# An antibody Fv against a DUF4397 domain-containing protein

The target is a DUF4397 domain-containing protein from Cytophagales.

Target sequence: MKKNVLALVTLLAVVSCKDSNEVKPEDLGSYLIYTSLSASKFDQVEVKLDGKTVGLLSKPYLATTQQSVPPCGSETAGVVLNISRPVGSYSLDAVATLNGKQVTKWSSSVRFEVGSCKRTRLTSDL

Starting Fv, numbered sequentially along each chain: VH: QITLKESGPTLVKPTQTLTLTCTFSGFSLSTDGGSDSWIRQPPGKALEWLALIDWKDNKANNPSLKSRLTVTKDTSKNQVVLTMTNMDPVDTATYYCARTGESPAFAYWGQGTLVTVSS VL: DIQMTQSPSSLSTSVGDRVTITCRASQGIDDFLAWYQQKPGKAPKLLIYENGMLKSGVASRFSGSGSGTDFTFTISSLQPEDVATYFCQQHGYYPVTFGQGTKLEIK

Predicted complex (target, then binder):
């Protein structure tokens, strides 16, 4: 057991003292990232945007008939990542590991839109 | 190799109760994860989701039919059972059981069983 | 309930043609959309899930795109074995709901 395998996720509002290309908080979209993999099939999912780690998942999101997806604005340590970024497309990569070995990976493109709350469910290959 | 097979009556009279059983092979319902659904398709018409039961025994029914539907699971027999009361000729359809696993899409379907409701 | 509306209801085209079928959700469903193929007398077969993920063993001529409420299913080059009815389905929110289907035929 390694209880200290946590990478800190830093949400950055990039502030520049320079010119008009400064990123402002109102220009951000959000994404909720979570997994539906069975708890027994992974220890960790490492999630990256544009090659940089944005968080780790250690447990699946357990859908119910009343709440099939995580609600907007939610964040739950190790279960639901809530990521904010400027409008644009980003490369999403994620790797699930079990006992130190890769068991599944995901690679896709995601688009953040101003004021939106979007969801990516990292699910098993079929 | 996961397979699903529906069994039950193929002819039912109006007002009777329909009981359909889905039997799983190559997979144990006692295994964590996923959900099992009943879905029907009237001849030449769209698919209609009826009900589900998940691995934690949470249940959901289609609101349009919820008072008529009961879904149960018997893990010792590896079966999921649908009960539908007060059958009517408009309920004539092919009835499928289908399973989602870790992915929420229906990757596994039974072959279906046609249930005809007529006097 | 989230209604799923497909267009067109039927389509007749030639082998080798590009086929496009659309599906609209009555409210946002993120990327939680699947596409199924159904041949007469058979259960539906899953082709695409999570909007654009191709199920293993499915031919690469099938693809899905879109997001939110508007989704498109494409067959890049129609083959004789693709004659079937195609359904979309949202799989993010209960009750899960299906489109009414699109019958695809060859001229």
């Amino acid at each position: 057991m390694k209880k200290n395998v946590l990478a800190l996720v830093t949400l950055l509002a990039v502030v520049s003292c320079k010119d008009s290309n400064e990123v402002k908080p109102e220009d951000l979209g959000s994404y909720l990232i979570y997994t539906s993999l069975s708890a027994s099939k992974f220890d960790q999912v490492e999630v990256k945007l544009d090659g940089k780690t944005v968080g780790l998942l250690s447990k699946p999101y357990l859908a119910t008939t009343q709440q099939s997806v995580p609600p907007c604005g939610s964040e739950t340590a190790g279960v639901v990542l809530n990521i904010s970024r400027p409008v644009g497309s980003y490369s999403l990569d994620a790797v699930a590991t079990l006992n130190g070995k890769q068991v599944t990976k995901w690679s896709s493109s995601v688009r953040f839109e101003v004021g939106s709350c979007k969801r990516t469910r990292l699910t098993s290959d079929l | 190799q996961i397979t699903l097979k529906e069994s039950g009556p193929t002819l039912v009279k109006p007002t009777q109760t329909l009981t359909l059983t889905c039997t799983f092979s190559g997979f144990s319902l006692s295994t964590d994860g996923g959900s099992d659904s009943w879905i029907r398709q009237p001849p030449g018409k769209a698919l209609e989701w009826l009900a589900l039961i998940d691995w934690k025994d949470n249940k959901a029914n289609n609101p349009s039919l919820k008072s008529r539907l009961t879904v149960t699971k018997d893990t010792s027999k590896n079966q999921v059972v649908l009960t539908m009361t007060n059958m009517d000729p408009v309920d004539t359809a092919t009835y499928y059981c289908a399973r989602t696993g870790e992915s929420p899409a229906f990757a596994y379907w039974g072959q279906g069983t046609l249930v005809t409701v007529s006097s | 309930d989230i209604q799923m509306t497909q267009s067109p209801s039927s389509l007749s085209t030639s082998v080798g043609d590009r086929v496009t079928i659309t599906c609209r959700a009555s409210q946002g469903i993120d990327d939680f959309l699947a596409w199924y193929q159904q041949k007469p007398g058979k259960a539906p077969k899953l082709l695409i899930y999570e909007n654009g993920m191709l199920k293993s063993g499915v031919a690469s001529r099938f693809s899905g795109s879109g997001s939110g409420t508007d989704f498109t299913f494409t067959i890049s080059s129609l083959q004789p074995e693709d004659v079937a009815t195609y359904f979309c389905q949202q799989h993010g929110y209960y009750p899960v709901t299906f489109g009414q289907g699109t019958k695809l035929e060859i001229k």

All structures and effects on binding here are computed by a structure prediction model, not measured.

Mutant 1 is VL F32H/E50D. F32 rests against target V69, R119 and R121, while E50 forms a salt bridge with R121 and touches T123. The pair is predicted to be strongly deleterious. No reliable pose emerges, but a more polar ring and a shorter acid may both serve the arginines poorly.

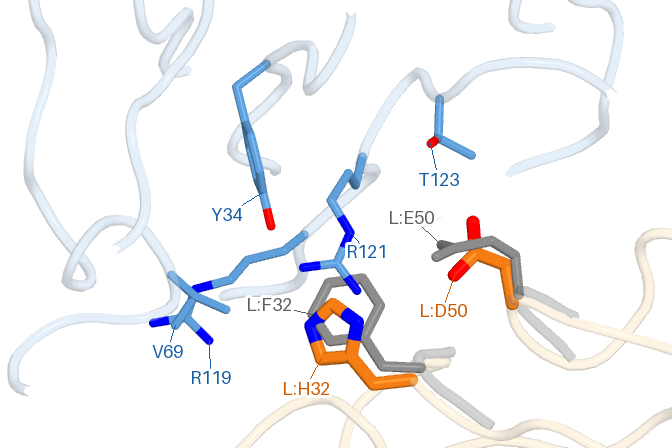
VL F32H/E50D overlaid on the parent's pose near target V69, R119 and R121, with old side chains gray, new ones orange and target residues blue. In every panel, a dashed line is a polar contact in that particular model; some don't hold up in repeat predictions, and the text doesn't count them.

Mutant 2 combines VH A107N with VL G92A. A107 touches target L126, and the G92 backbone hydrogen-bonds to target S68. The swaps are predicted to impair binding severely. The complex cannot be modelled with confidence; perhaps one or both sites need a very small residue.

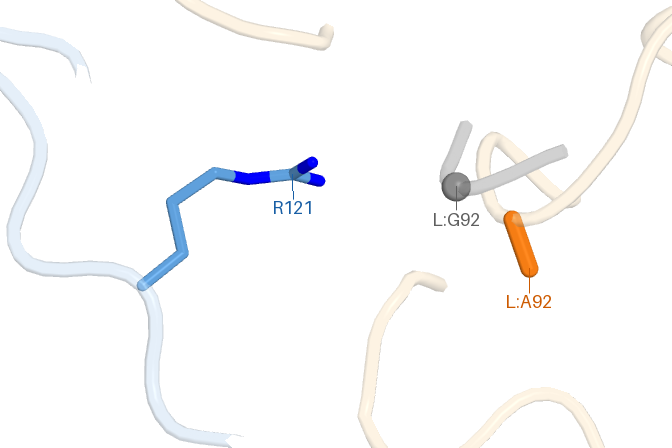
VL G92A overlaid on the parent's pose near target R121.

Mutant 3 is VL D30E/F32Y. D30 forms a salt bridge with target R119, which F32 also contacts. Though conservative, the swaps are predicted to be highly deleterious. With the pose uncertain, neither the longer acid nor the added hydroxyl can be singled out.

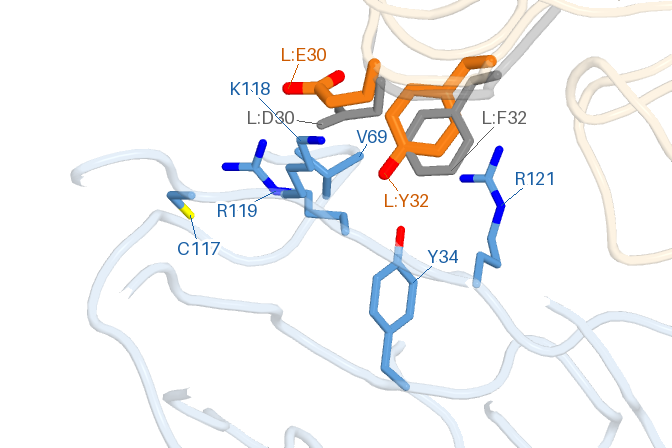
VL D30E/F32Y overlaid on the parent's pose near target Y34, R119 and R121.

Mutant 4 pairs VH D32E with VL H91D. D32 has no stable target contact, while H91 hydrogen-bonds to target R121. The pair is predicted to improve binding greatly and becomes the parent. VH E32 now reaches target S38 and hydrogen-bonds to S40 and the A39 backbone. VL D91 keeps a backbone bond to target R121 and gains a salt bridge with it, although VH E102 loses its backbone bond to target T123. Longer reach and better charge pairing may both contribute.

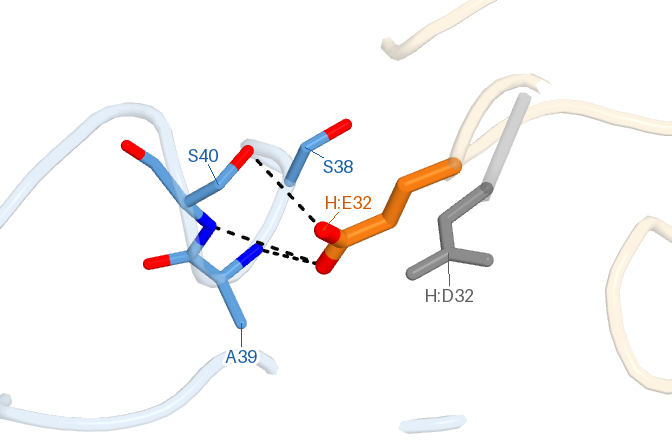
VH D32E with target S38, A39 and S40.

Mutant 5 is VH G33D/S103T. G33 grazes target S38, and S103 touches target L126 while its backbone bonds to S124. Binding is predicted to be badly impaired. There is no dependable pose, but replacing a flexible glycine or adding a branched side chain could distort these loops.

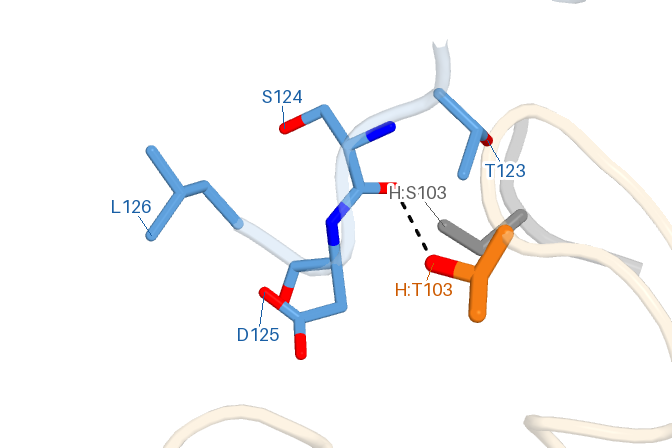
VH S103T with target T123 through L126.

Mutant 6 joins VH A60T to VL G92F. A60 contacts target T65, and G92 bonds to target S68. The combination is predicted to be strongly deleterious. T60 still meets T65, while F92 adds a backbone bond to S68 and lies against target V69 and R119. Elsewhere, VH E102 trades packing on target S38 and S124 for a hydrogen bond to S124, and VH S103 loses its bond there. Accommodating the ring may therefore unsettle CDR-H3.

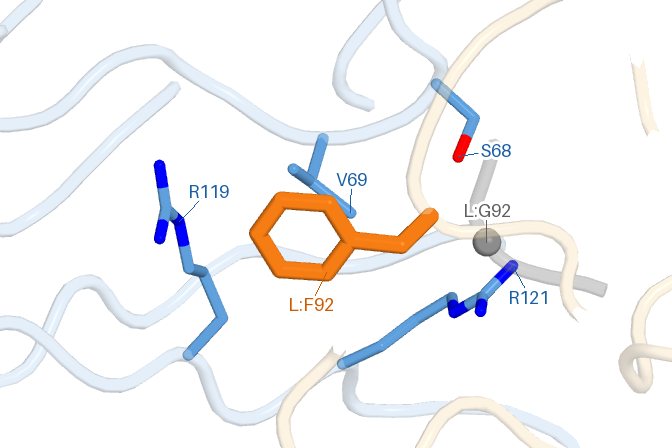
VL G92F with target S68, V69, R119 and R121.

Mutant 7 carries VH E32D and VL F32L. E32 engages target S38 through S40, and F32 lies against target V69, R119 and R121. These swaps are predicted to impair binding sharply. No trustworthy pose results. Aspartate made no stable contact here in the starting design, so lost reach is a plausible cause, as is the missing aromatic ring.

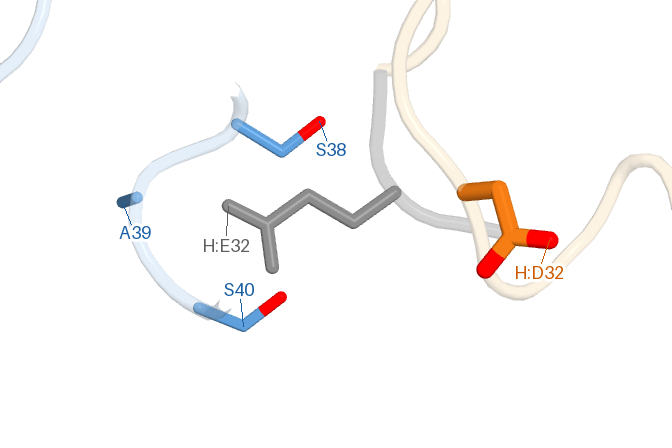
VH E32D overlaid on the parent's pose near target S38, A39 and S40.

Mutant 8 is VL D30L/E50Y. D30 pairs with target R119 and bonds to its backbone, while E50 pairs with target R121. The effect is predicted to be severely deleterious. The pose is unresolved, but neither replacement can form a salt bridge, which probably matters beside these arginines.

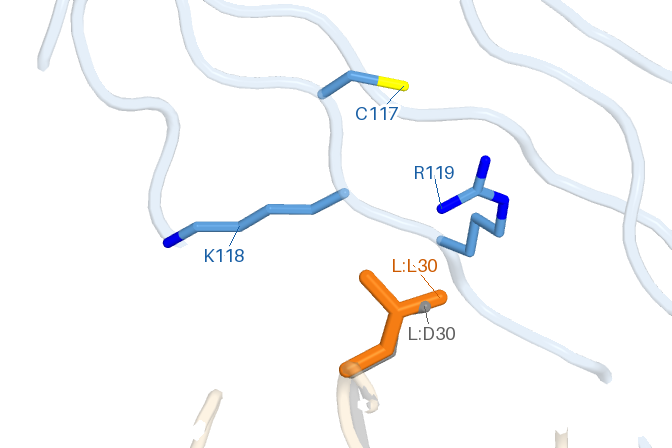
VL D30L overlaid on the parent's pose near target C117, K118 and R119.

Mutant 9 is VL F32Y/Y49I. F32 contacts target V69 and both arginines; the framework residue Y49 lies against target D125 and L126 and bonds to the L126 backbone. The pair is predicted to impair binding, though less drastically than the earlier losses. Y32 keeps its packing and adds a hydrogen bond to target Y34, and CDR-H2 gains contacts with target T64 and T65. However, I49 only skims the target, and VH S103 and A107 both lose target L126. The looser hold there likely outweighs the gains.

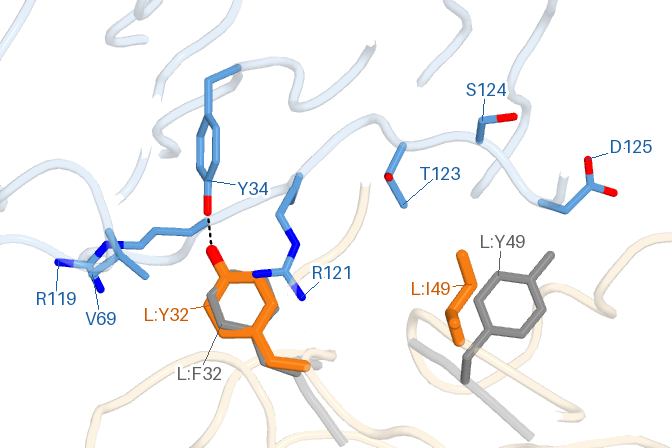
VL F32Y/Y49I with target Y34, V69, R119, R121 and D125.

Mutant 10 combines VH A60S with VL G92Y. A60 meets target T65, and the G92 backbone bonds to target S68. A large impairment of binding is predicted. The model finds no convincing pose, so contacts cannot explain the result.

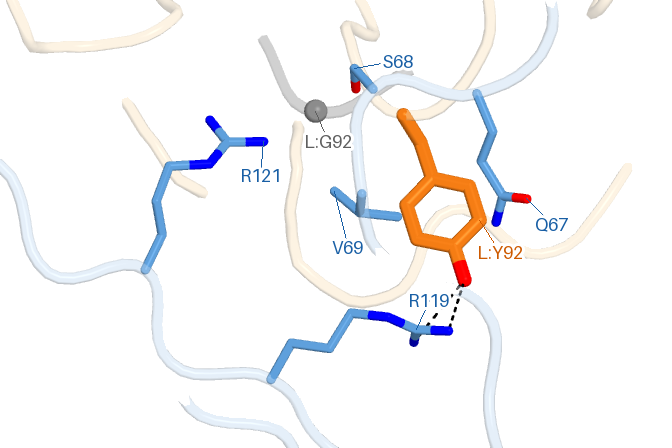
VL G92Y with target Q67, S68, V69 and R119.

Mutant 11 is VL D30N/G92E. D30 holds target R119, and G92 bonds to target S68. This mutant is predicted to be highly deleterious. Its placement is uncertain, but the amide gives up the charge facing R119, and an acid in place of the glycine apparently does not compensate.

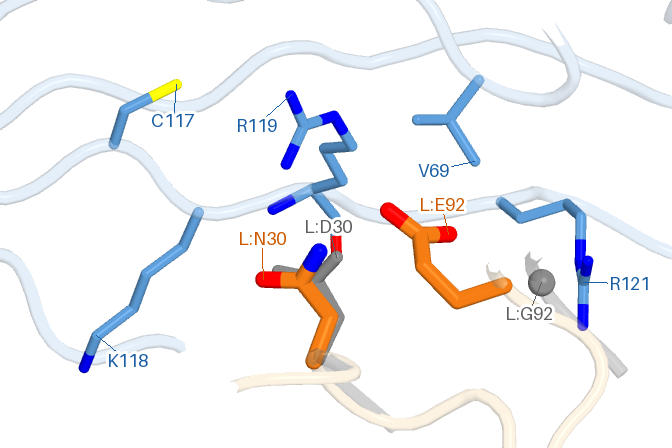
VL D30N/G92E overlaid on the parent's pose near target V69, R119 and R121.

Mutant 12 pairs VH E102D with VL D30E. E102 hydrogen-bonds to target S36 and S38, contacts L37 and S124, and forms a salt bridge with K41; D30 engages target R119. Although both charges are kept, the swaps are predicted to impair binding greatly. The salt bridges survive, but D102 loses target S36, L37 and the S38 backbone, and E30 loses its bond to the R119 backbone. Side-chain length appears to matter as well as charge.

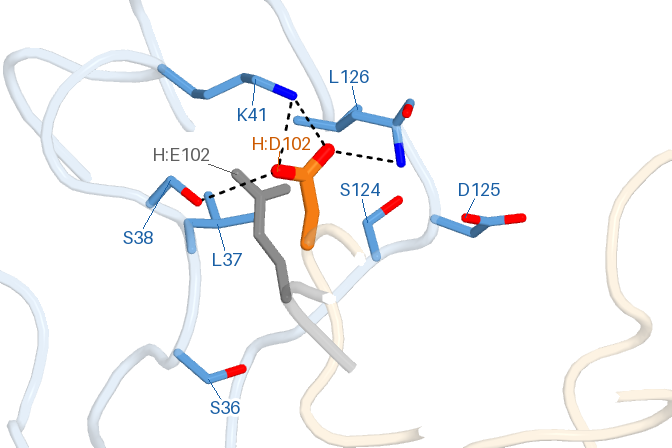
VH E102D with target S36, L37, S38, K41 and S124.

Mutant 13 carries VH A107D and VL Y93D. A107 rests against target L126, and Y93 against target V69. The pair is predicted to be strongly deleterious. No pose is reliable, though putting charges beside hydrophobic side chains probably costs desolvation energy for little return.

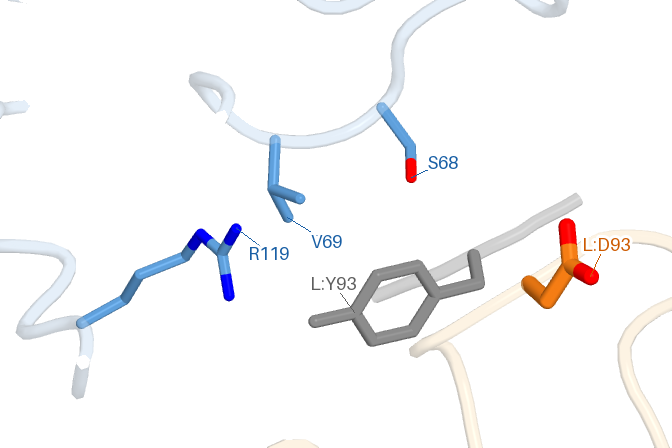
VL Y93D with target S68, V69 and R119.

Mutant 14 joins VH S103E to VL L54Q. S103 contacts target S124 and L126, while L54 just brushes L126. Binding is predicted to be severely impaired. The pose shifts: E103 still touches L126 but loses the S124 bond, and Q54 only grazes target D125. VL M53 gains target W106, but VH E102 loses target S36 and S124, and VH P104 leaves target R121. Displacement of CDR-H3 is the likely cost.

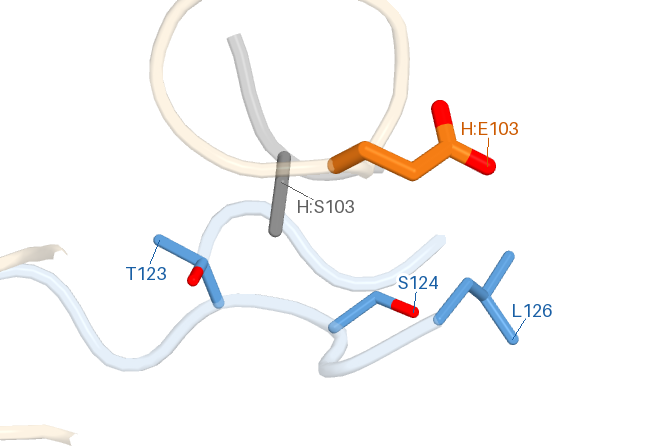
VH S103E with target T123, S124 and L126.

Mutant 15 is VH K56Q/G101H. K56 lightly touches target L62, and G101 has no consistent target contact. The swaps are predicted to be beneficial, and this mutant becomes the parent. Q56 makes no lasting contact, while the H101 backbone hydrogen-bonds to target S124. Replacing glycine may steady CDR-H3, though the effects of the two swaps cannot be separated.

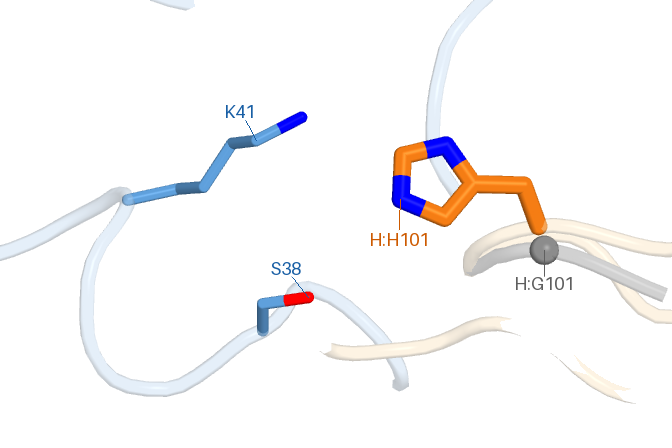
VH G101H with target S38 and K41.

Mutant 16 combines VH A107P with VL G92M. A107 touches target L126, and G92 bonds to target S68. Against the new parent, the pair is predicted to be highly deleterious. M92 adds a backbone bond to S68 and reaches target V69, but P107 loses L126. VH E32 and E102 also lose hydrogen bonds to target S40 and S38, respectively. As in mutant 6, gains around CDR-L3 seem to come at the expense of VH.

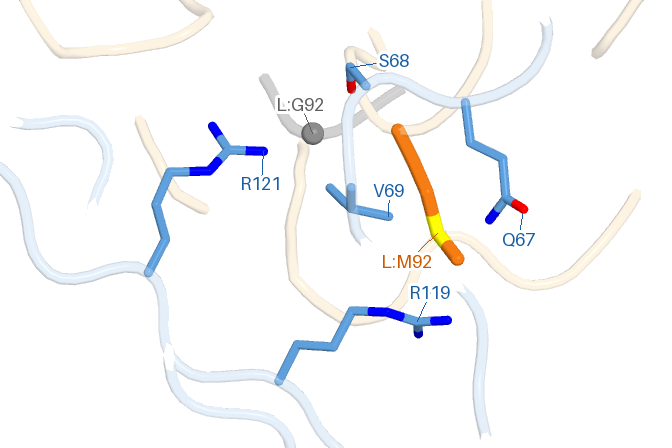
VL G92M with target Q67, S68, V69 and R119.

Mutant 17 pairs VH S103A with VL G92M. S103 contacts target S124 and L126, and G92 bonds to target S68. The swaps are predicted to impair binding heavily. There is no credible pose to interpret. Suspicion falls on the recurring loss of G92, but the serine hydroxyl may matter too.

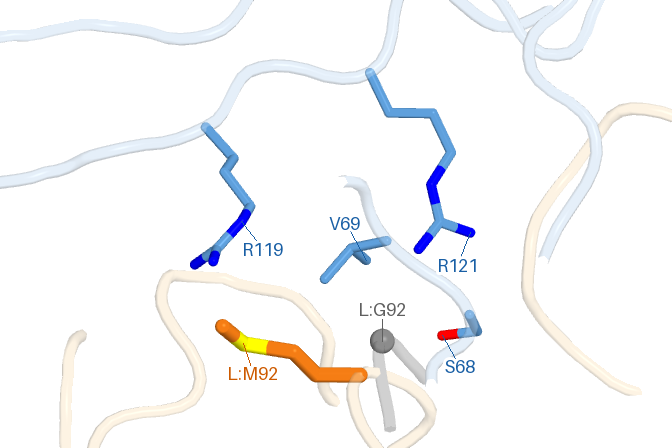
VL G92M with target S68, V69, R119 and R121.

The best design is mutant 15, which carries VH D32E/K56Q/G101H and VL H91D. Its interface is modelled with confidence, and it is predicted to bind far better than the starting Fv.

Final sequences: VH: QITLKESGPTLVKPTQTLTLTCTFSGFSLSTEGGSDSWIRQPPGKALEWLALIDWQDNKANNPSLKSRLTVTKDTSKNQVVLTMTNMDPVDTATYYCARTHESPAFAYWGQGTLVTVSS VL: DIQMTQSPSSLSTSVGDRVTITCRASQGIDDFLAWYQQKPGKAPKLLIYENGMLKSGVASRFSGSGSGTDFTFTISSLQPEDVATYFCQQDGYYPVTFGQGTKLEIK

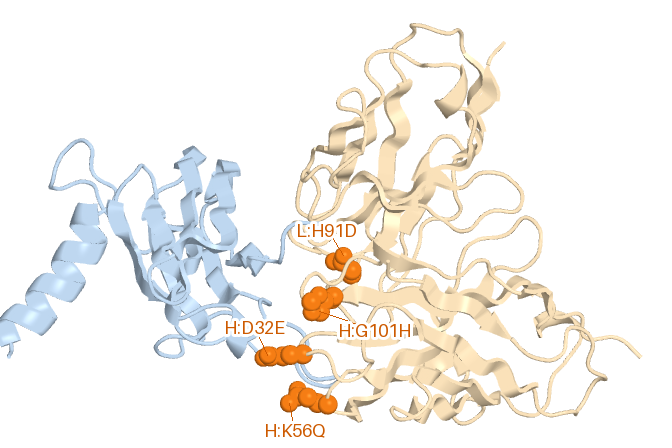
The final complex, with the target pale blue, the Fv pale orange and side chains that differ from the start shown as orange spheres.

The predictions favor a binder that meets this target's basic residues with acids of suitable length: VL D30 at target R119, VL E50 and D91 at target R121, and VH E102 at target K41. Glutamate also suits VH position 32, where it reaches target S38 through S40. Aromatic side chains supply packing, with VL F32 against target V69 and the arginines, VL Y93 on V69, and VL Y49 on target D125 and L126. In CDR-H3, the backbones of VH H101 and S103 hold target S124.

The predictions also favor keeping VL G92 and VH A60, S103 and A107 small. They argue against removing or resizing the final design's interface acids, placing charges beside target V69 or L126, and adding local contacts at the cost of the CDR-H3 network. Because every mutant carries two swaps, these preferences are inferences from pairs, best supported where several different replacements point the same way.